Target, a DUF6950 domain-containing protein from Bradyrhizobium (possibly a single domain of it): MIRLSDYLARVSDRAFAYGGLDCCTFMADWLVGRGFADPMADRRGCYASRGEYEAQMQEEGGIVRSCSRRFRAIGLVGRVKDARAGDVCLVRVPVLMGDGATALGATGAICVSGLLRAVVTPDAGLVLARLPVVCAWGLPDA

Starting binder, a nanobody of 114 residues: QVQLVESGGGLVQAEGSLRLSCLVSGDVDGLYLIGWYRQAPGKQREFVARIIGDDNLNYADSVRGRFTISKDNSKKTLYLQMGSLQPEDTAVYYCRLNDLGAYWGQGTQVTVSS

Backbone model:
């Protein structure tokens, strides 16, 4: 099993690419490295652009619904609060709308510690920042 | 606007020491992914050391045990303590911060004479 510290170090110099290193593959590769089944096995190699990613996500009812279904299917449980280091999560980030207004969007992330989340961004690749969690999934309690 | 300014480079004899600093200015959330890279003449830029979060420290194999990375969050400053310096450590050393963007400093020259 890979440790979170080692995983984040491996990702630190990688560039963002839809279908390569993106918010979804970032979470899925972490979970596979932890010994889970691949939550996106059916989607790998099936998209390579923002448009293709967005179309597949819309087909699944959006990122929240897609992640909930897929993460539960591999044995993770949802958390409303008390996200823990190593949990996969969705975080709220501001996005610029087509009309110039700012709205909150959701993107995939990994919980690092406290309020600190790891996200991958198109411009910087891996970023660590304090970001609010919408929902999280992790190992069930014993 | 984010700026990174390296300092502390210079000429030093082999087996000597130097301490590099990188001052981060501008509107950043924190120094949560920050590190050092170096580039020798005619070579590709290579990773030296980084801090992920506050306590996840990573070193290139070539510097492990000789270099120590650290930071002071209140001063928004990253450090690299370089010991047991050898001529192959000669390079321009760059600071990099991953925040909302990827930011690089202009570099500081380190020259180690035999």
């Amino acid at each position: 099993m890979i440790r979170l510290s080692d995983y984040l170090a491996r990702v630190s110099d990688r560039a963002f690419a839809y279908g390569g290193l993106d918010c979804c593959t970032f979470m899925a590769d972490w979970l596979v490295g932890r010994g889970f089944a691949d939550p996106m096995a059916d989607r790998r190699g099936c998209y390579a652009s923002r448009g293709e990613y967005e179309a597949q996500m819309q087909e699944e009812g959006g990122i929240v619904r897609s992640c909930s279904r897929r993460f539960r299917a591999i044995g993770l449980v949802g958390r409303v609060k008390d996200a823990r280091a190593g949990d996969v999560c969705l975080v709220r980030v501001p996005v610029l709308m087509g009309d110039g207004a700012t709205a909150l969007g959701a993107t995939g992330a990994i919980c690092v510690s406290g309020l600190l989340r790891a996200v991958v961004t198109p411009d910087a690749g891996l970023v660590l920042a304090r970001l609010p969690v919408v929902c999280a999934w992790g190992l069930p309690d014993a | 606007q984010v700026q990174l300014v390296e300092s502390g480079g210079g000429l030093v004899q082999a087996e000597g020491s130097l301490r590099l600093s990188c001052l981060v200015s501008g509107d950043v959330d924190g120094l949560y992914l920050i590190g050092w890279y170096r580039q020798a003449p005619g070579k590709q830029r290579e990773f030296v050391a980084r801090i992920i979060g506050d306590d996840n420290l990573n070193y290139a194999d070539s510097v492990r045990g000789r270099f120590t990375i650290s930071k002071d969050n209140s001063k928004k400053t990253l450090y690299l303590q370089m010991g047991s310096l050898q001529p192959e450590d000669t390079a321009v050393y760059y600071c990099r911060l991953n925040d909302l963007g990827a930011y690089w400093g202009q570099g500081t020259q380190v020259t180690v004479s035999s």

The site on the target combines a helical face (Ser5, Leu8, Ala9, Ser12), the loop residue Asp13, and a largely hydrophobic strand surface (Leu116, Ala124, and Leu126 through Arg130). At the start, the binder's CDR1 loop lies against the strands, CDR2 mainly covers the helix, and CDR3 reaches both the strands and Asp13. Numbering is sequential along each chain and follows no antibody scheme.

All structures and binding effects here are computed predictions rather than measurements. Each trial makes one or more swaps in the parent, meaning the best binder so far.

Is the Asp99→Leu variant a stronger binder than the parent?

Prediction: No, about equivalent. Either side chain at this CDR3 position only grazes target Ala124 and Val127, so leucine probably finds little hydrophobic surface to bury. The starting design remains the parent.

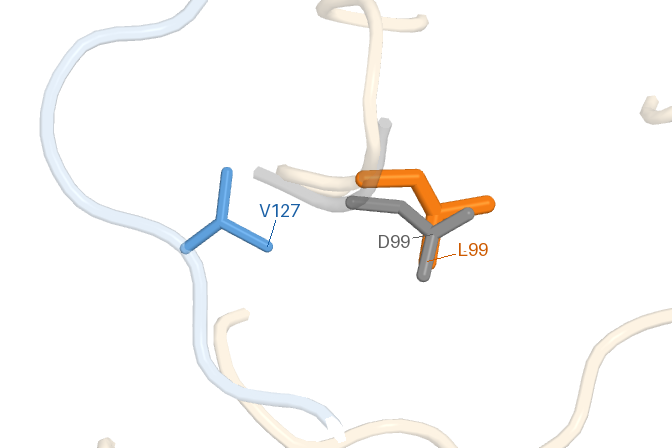
Asp99→Leu is shown near target Val127, with the old side chain gray, the new one orange and the target blue. Here and below, any dashes link polar atoms that lie close in one sampled model; a bond that most other predictions lack is treated as absent in the text.

Does Arg50→Ser + Asn58→Tyr improve recognition of the target?

Prediction: No, recognition worsens greatly. In CDR2, Tyr58 gains hydrogen bonds to target Ser5 and Asp6 and rests against Ala9. Ser50, however, gives up arginine's salt bridge to target Asp13 and its contact with Ser12. That loss may outweigh the gains, though neither swap is tested alone.

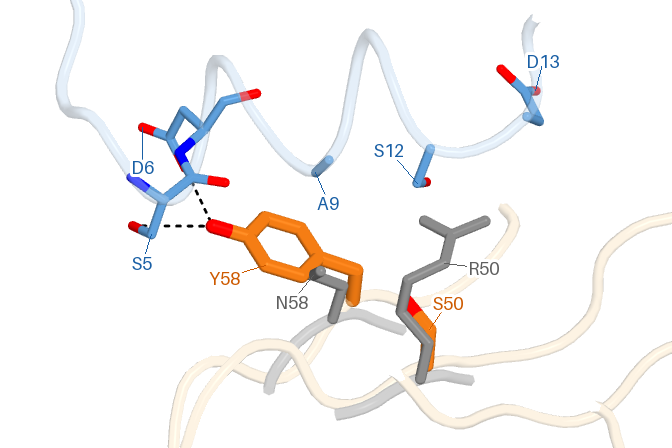
Arg50→Ser + Asn58→Tyr is shown with target Ser5, Asp6, Ala9, Ser12 and Asp13.

True or false: with Tyr32→Thr + Leu33→Trp, the binder no longer binds as well as the parent.

Prediction: True, it binds far less well. In the parent's CDR1, Tyr32 covers target Leu116 and Leu128 and hydrogen-bonds to Arg130, while Leu33 meets target Leu126. The variant cannot be placed reliably on the target, so its contacts offer no explanation.

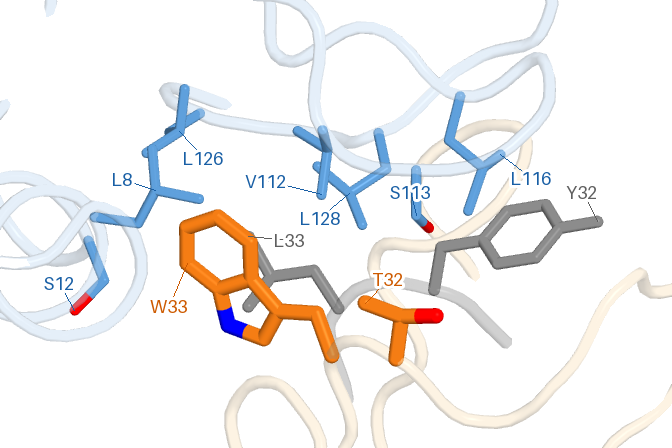
Tyr32→Thr + Leu33→Trp is shown among target residues including Leu116, Leu126 and Leu128.

Will the target be bound less tightly after Asn56→Asp?

Prediction: Yes, much less tightly. This CDR2 residue still touches target Ser5 but loses its hydrogen bond to that backbone. A likely reason is that asparagine's amide can donate a hydrogen bond, whereas aspartate's carboxylate cannot. The bond from binder Tyr32 to target Arg130 also disappears.

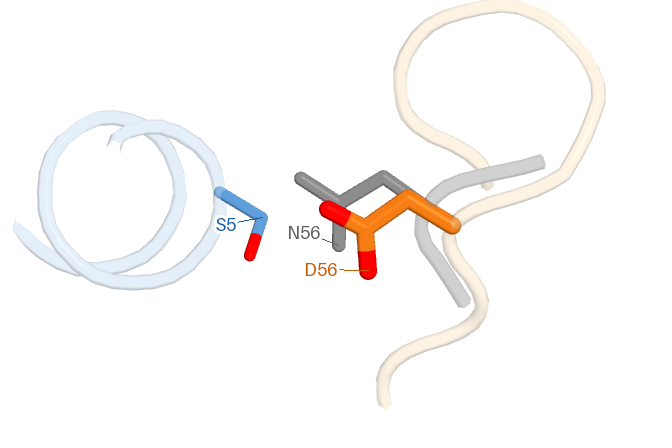
Asn56→Asp is shown beside target Ser5.

Could you say whether Tyr32→Trp + Asn98→Gly is favourable for binding?

Prediction: No, it is strongly unfavourable. The parent's Asn98, in CDR3, hydrogen-bonds to the target backbone at Ala124 and Leu126. Glycine removes that side chain, while tryptophan enlarges the ring facing target Leu116 and Leu128. The modelled arrangement is too uncertain to show which matters.

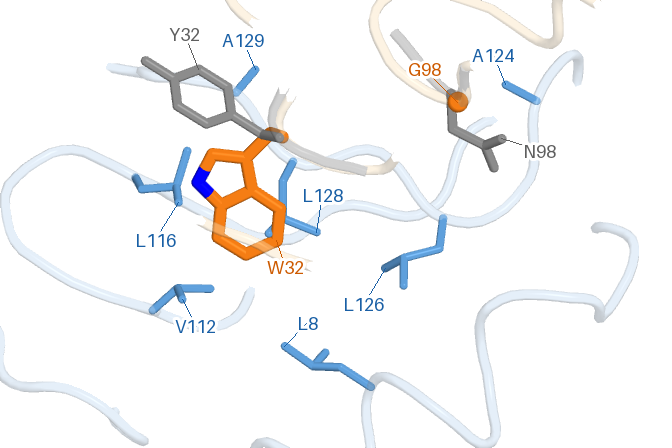
Tyr32→Trp + Asn98→Gly is laid onto the parent's pose, with target residues including Leu116, Ala124, Leu126 and Leu128.

Is the Asn58→His + Asp99→Glu variant a stronger binder than the parent?

Prediction: No, roughly equivalent. Binder His58 sits more fully against target Ala9 than asparagine does, while Glu99 stays at the fringe of the interface. The added contact brings no evident benefit, and the starting design is still the parent.

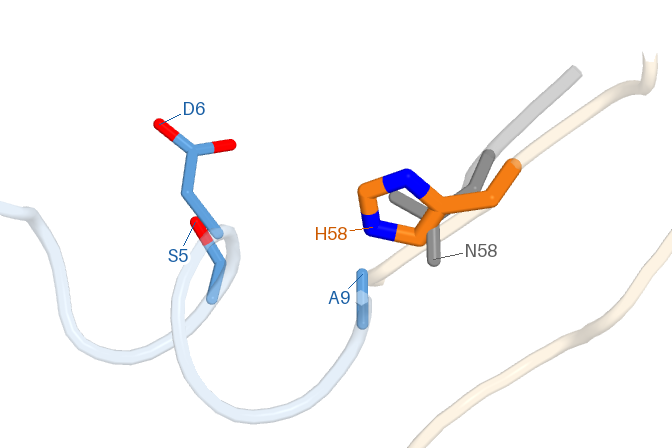
Asn58→His is shown with target Ser5, Asp6 and Ala9.

Does Leu33→His confer improved recognition of the target?

Prediction: Yes, recognition improves. Histidine preserves this CDR1 position's contact with target Leu126, adds a hydrogen bond to that residue's backbone, and reaches Ser12 on the helix. A flat ring with polar nitrogens seems to suit a spot where hydrophobic and polar groups meet. His33 is carried forward in the new parent.

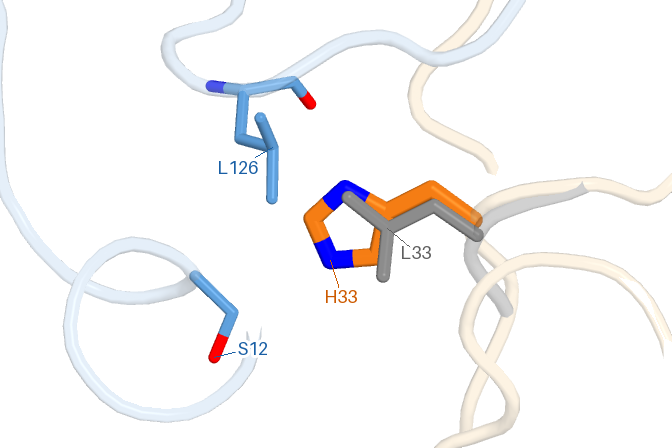
Leu33→His is shown with target Ser12 and Leu126.

True or false: with Tyr32→Asp + Asn56→Asp, binding falls short of the parent's.

Prediction: True, by a wide margin. Binder Asp32 stays against target Leu116 and Leu128 and gains a salt bridge to Arg130, but Asp56 again lacks the bond to the target's Ser5 backbone. Since Asn56→Asp is harmful alone, it plausibly contributes here. The separate effect of Asp32 is unknown.

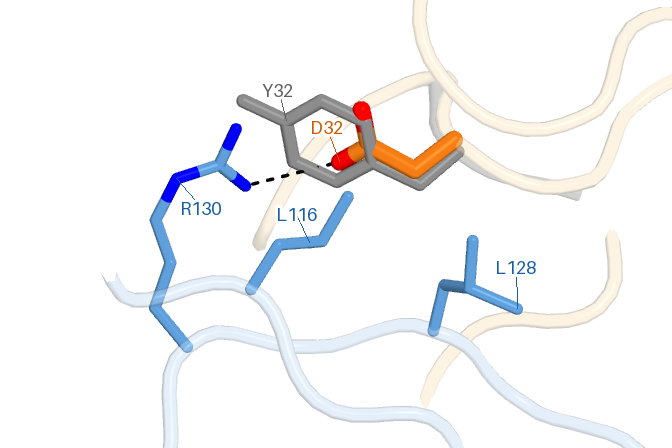
Tyr32→Asp is shown with target Leu116, Leu128 and Arg130.

Will the target be held less tightly after Arg50→Phe + Leu100→Phe?

Prediction: Yes, far less tightly. The parent's Arg50 bonds to target Ser12 and Asp13, while its Leu100, in CDR3, only brushes target Val127. Phenylalanine cannot replace arginine's polar bonds, which is a possible cause, but the swaps come together and yield no dependable model of the complex.

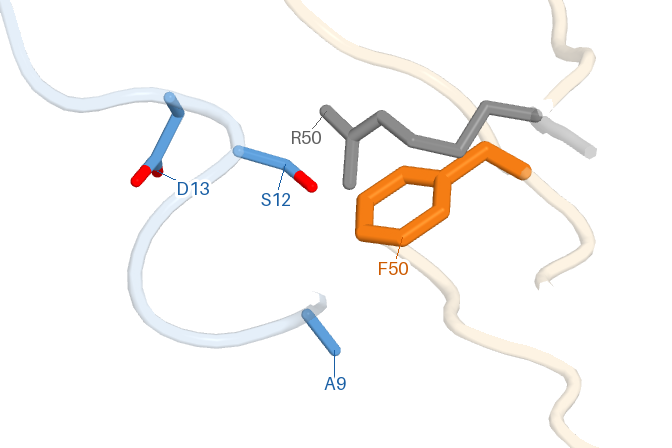
Arg50→Phe is shown with target Ala9, Ser12 and Asp13.

Is Ile52→Val a favourable change for binding?

Prediction: It is neutral, and is not kept. Isoleucine in CDR2 spans target Leu8, Ala9 and Leu128, whereas the smaller valine touches Ser5 and Ala9. The binder shifts, and its Asp27 gains a salt bridge to target Arg130, perhaps offsetting the lost hydrophobic contact.

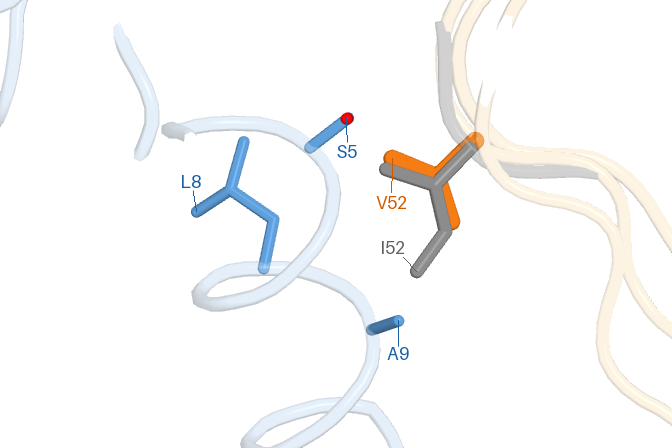
Ile52→Val is shown with target Ser5, Leu8 and Ala9, the parent laid onto the new pose.

Is the Arg96→Ile variant a stronger binder than the parent?

Prediction: No, much weaker. Arg96, in CDR3, pairs with target Asp13 in the starting design, but in this parent it only skims target Ala124. Isoleucine makes no lasting contact, and the binder shifts. Direct contacts explain little here, so arginine may help through its charge or by supporting the loop.

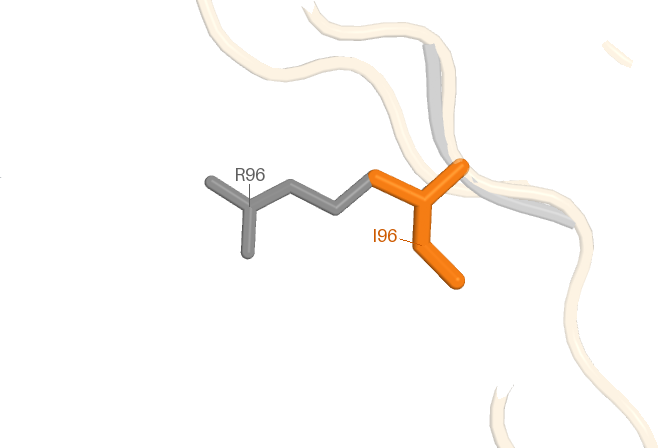
Arg96→Ile is shown with the parent laid onto the new pose and no target residue near enough to draw.

Does Ile52→Phe improve recognition of the target?

Prediction: No, recognition worsens sharply. The ring keeps contact with target Leu8, Ala9 and Leu128 and adds Ser12 and Leu126, but binder Asn56 loses its bond to the target's Ser5 backbone. Phenylalanine may be too bulky to fit between helix and strand without disturbing the rest of CDR2.

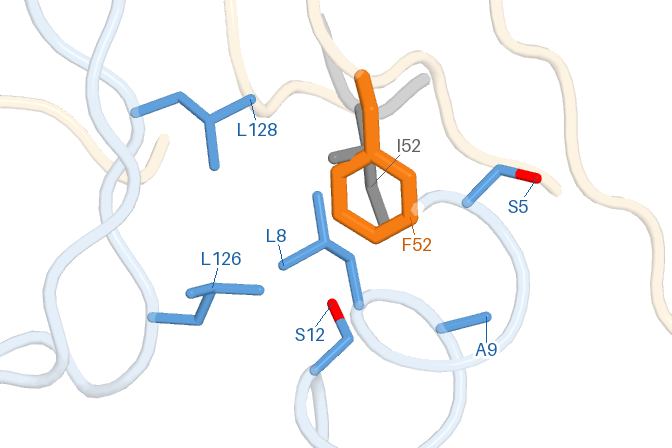
Ile52→Phe is shown with target Ser5, Leu8, Ala9, Ser12, Leu126 and Leu128.

True or false: with Asp99→Tyr, the binder no longer binds as well as the parent.

Prediction: False, it binds about as well. Like aspartate, the large ring makes only glancing contact around target Ala124 and Val127, again suggesting a peripheral position. The parent is unchanged.

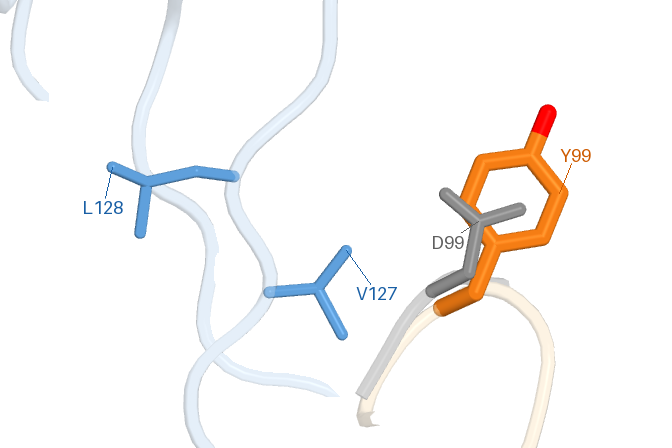
Asp99→Tyr is shown near target Val127 and Leu128.

Will the target be bound less tightly after Tyr32→Trp + Asp99→Lys?

Prediction: Yes, less tightly. Binder Trp32 covers target Leu116 and Leu128 just as tyrosine does, and Lys99 remains at the edge. Binder Asp29 loses contact with target Ala129 and a hydrogen bond to the Arg130 backbone. The larger ring may nudge CDR1, but the charge reversal at 99 could also matter.

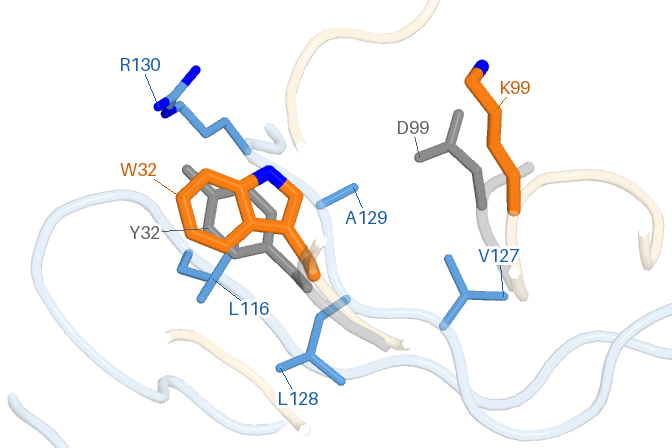
Tyr32→Trp + Asp99→Lys is shown with target Leu116 and Val127 through Arg130.

Could you say whether Ile52→Leu + Asp99→Ser is a favourable change?

Prediction: Yes, favourable. Binder Leu52 retains contact with target Leu8 and Ala9 and trades Leu128 for Ser12, while Ser99 hardly meets the target. Leucine's different branching may fit the helix better, although neither swap is isolated. Both join His33 in the new parent.

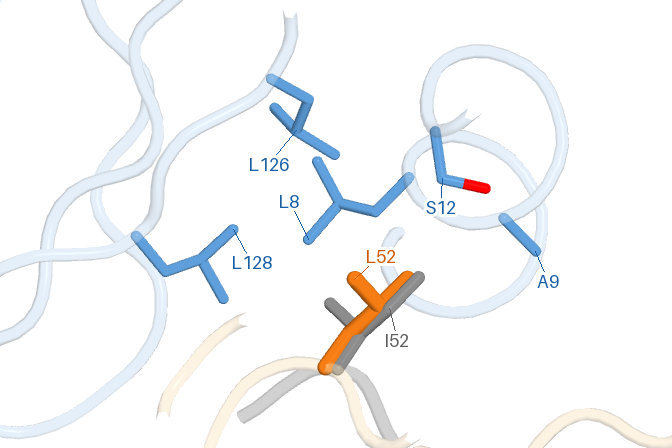
Ile52→Leu is shown with target Leu8, Ala9, Ser12, Leu126 and Leu128.

Is the Asp29→Tyr variant a stronger binder than the parent?

Prediction: No, about equivalent. This CDR1 position loses its salt bridge and hydrogen bonds to target Arg130, keeping only contact with Ala129. Those polar bonds may be worth little overall, perhaps because water competes for them. The parent keeps Asp29.

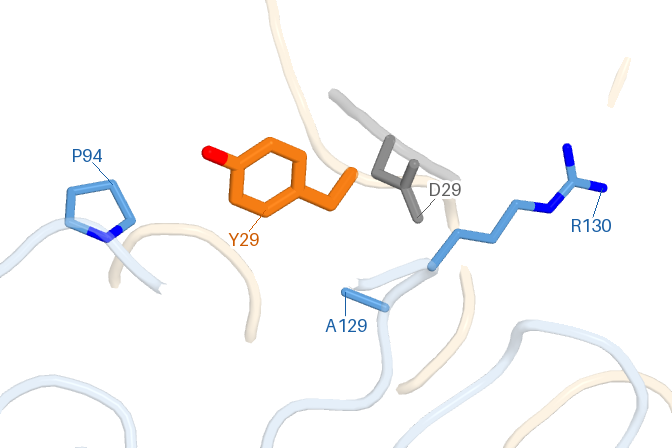
Asp29→Tyr is shown with target Pro94, Ala129 and Arg130.

Does Asp29→Arg + Tyr32→Leu confer improved recognition?

Prediction: No, recognition is essentially unaffected. Binder Arg29 has no persistent partner, but Leu32 preserves the hydrophobic contact with target Leu116 and Leu128. Binder Asp54 now forms a salt bridge to target Arg130, which may compensate for losing Asp29. Neither swap is kept.

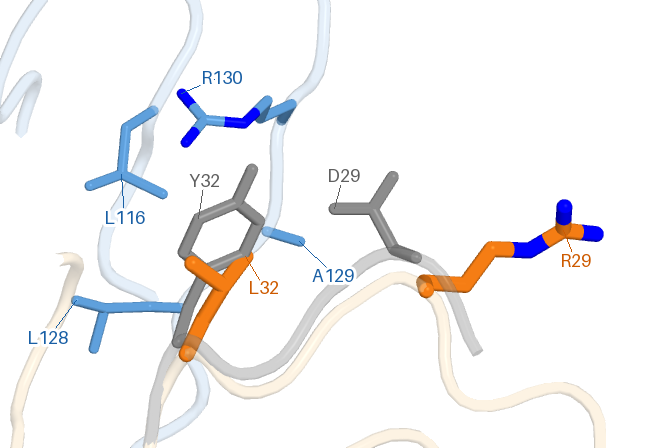
Asp29→Arg + Tyr32→Leu is shown with target Leu116, Leu128, Ala129 and Arg130.

True or false: with Asn98→Ser, binding falls below the parent's.

Prediction: False, it stays about level. The shorter serine loses the hydrogen bond to the target's Ala124 backbone and only lightly touches that strand, so the bond appears dispensable in this parent. The swap is not carried forward.

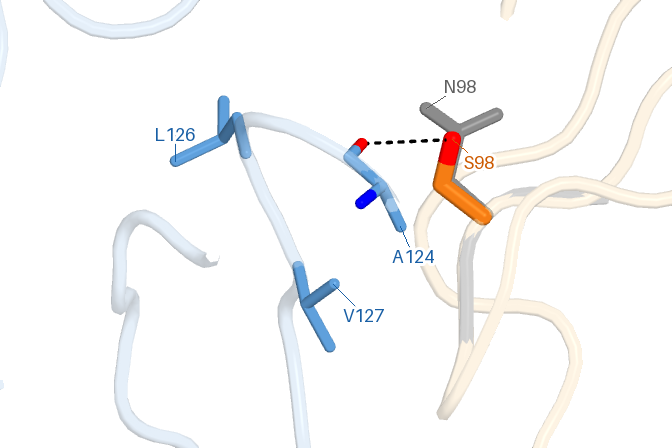
Asn98→Ser is shown with target Ala124, Leu126 and Val127.

Which design is best overall?

It carries Leu33→His + Ile52→Leu + Asp99→Ser, has a confidently modelled interface, and is predicted to bind far better than the start.

Its sequence: QVQLVESGGGLVQAEGSLRLSCLVSGDVDGLYHIGWYRQAPGKQREFVARILGDDNLNYADSVRGRFTISKDNSKKTLYLQMGSLQPEDTAVYYCRLNSLGAYWGQGTQVTVSS

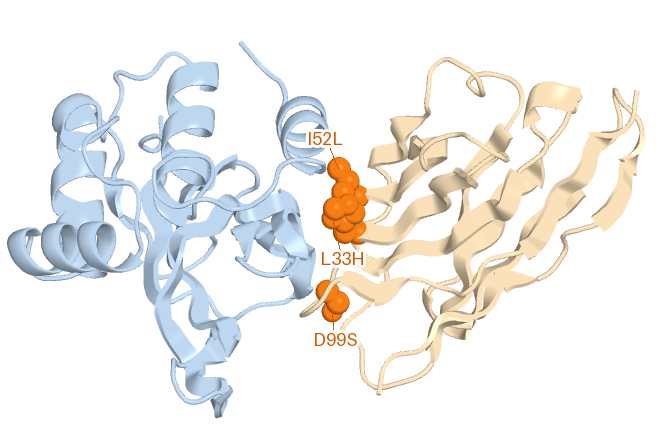
The whole final complex is shown with the target pale blue, the binder pale orange, and side chains that differ from the start as orange spheres.

What does this target want from a binder?

The predictions favour an interface centred on binder positions 33, 50, 52 and 56. At 33, they favour histidine, which both touches target Leu126 and bonds to its backbone. At 52, they favour a moderately sized aliphatic side chain against the helix, with leucine in the best design. At 56, they favour an amide that bonds to the target's Ser5 backbone. Arginine at 50, facing target Asp13, looks worth keeping, though that evidence comes from paired swaps. Arginine at 96 is also favoured despite its limited direct contact.

Binder position 32 covers target Leu116 and Leu128 with tyrosine or, in one paired trial, leucine. Position 29 tolerates substitution, as does 99, and 98 accepts serine.

The predictions argue against aspartate at 56, phenylalanine at 52 and isoleucine at 96, and less certainly against tryptophan at 32 or removing the charge at 50. Extra contact alone is a poor guide to predicted binding, especially when it comes with the loss of a polar bond at target Ser5 or of Arg50's bridge to target Asp13.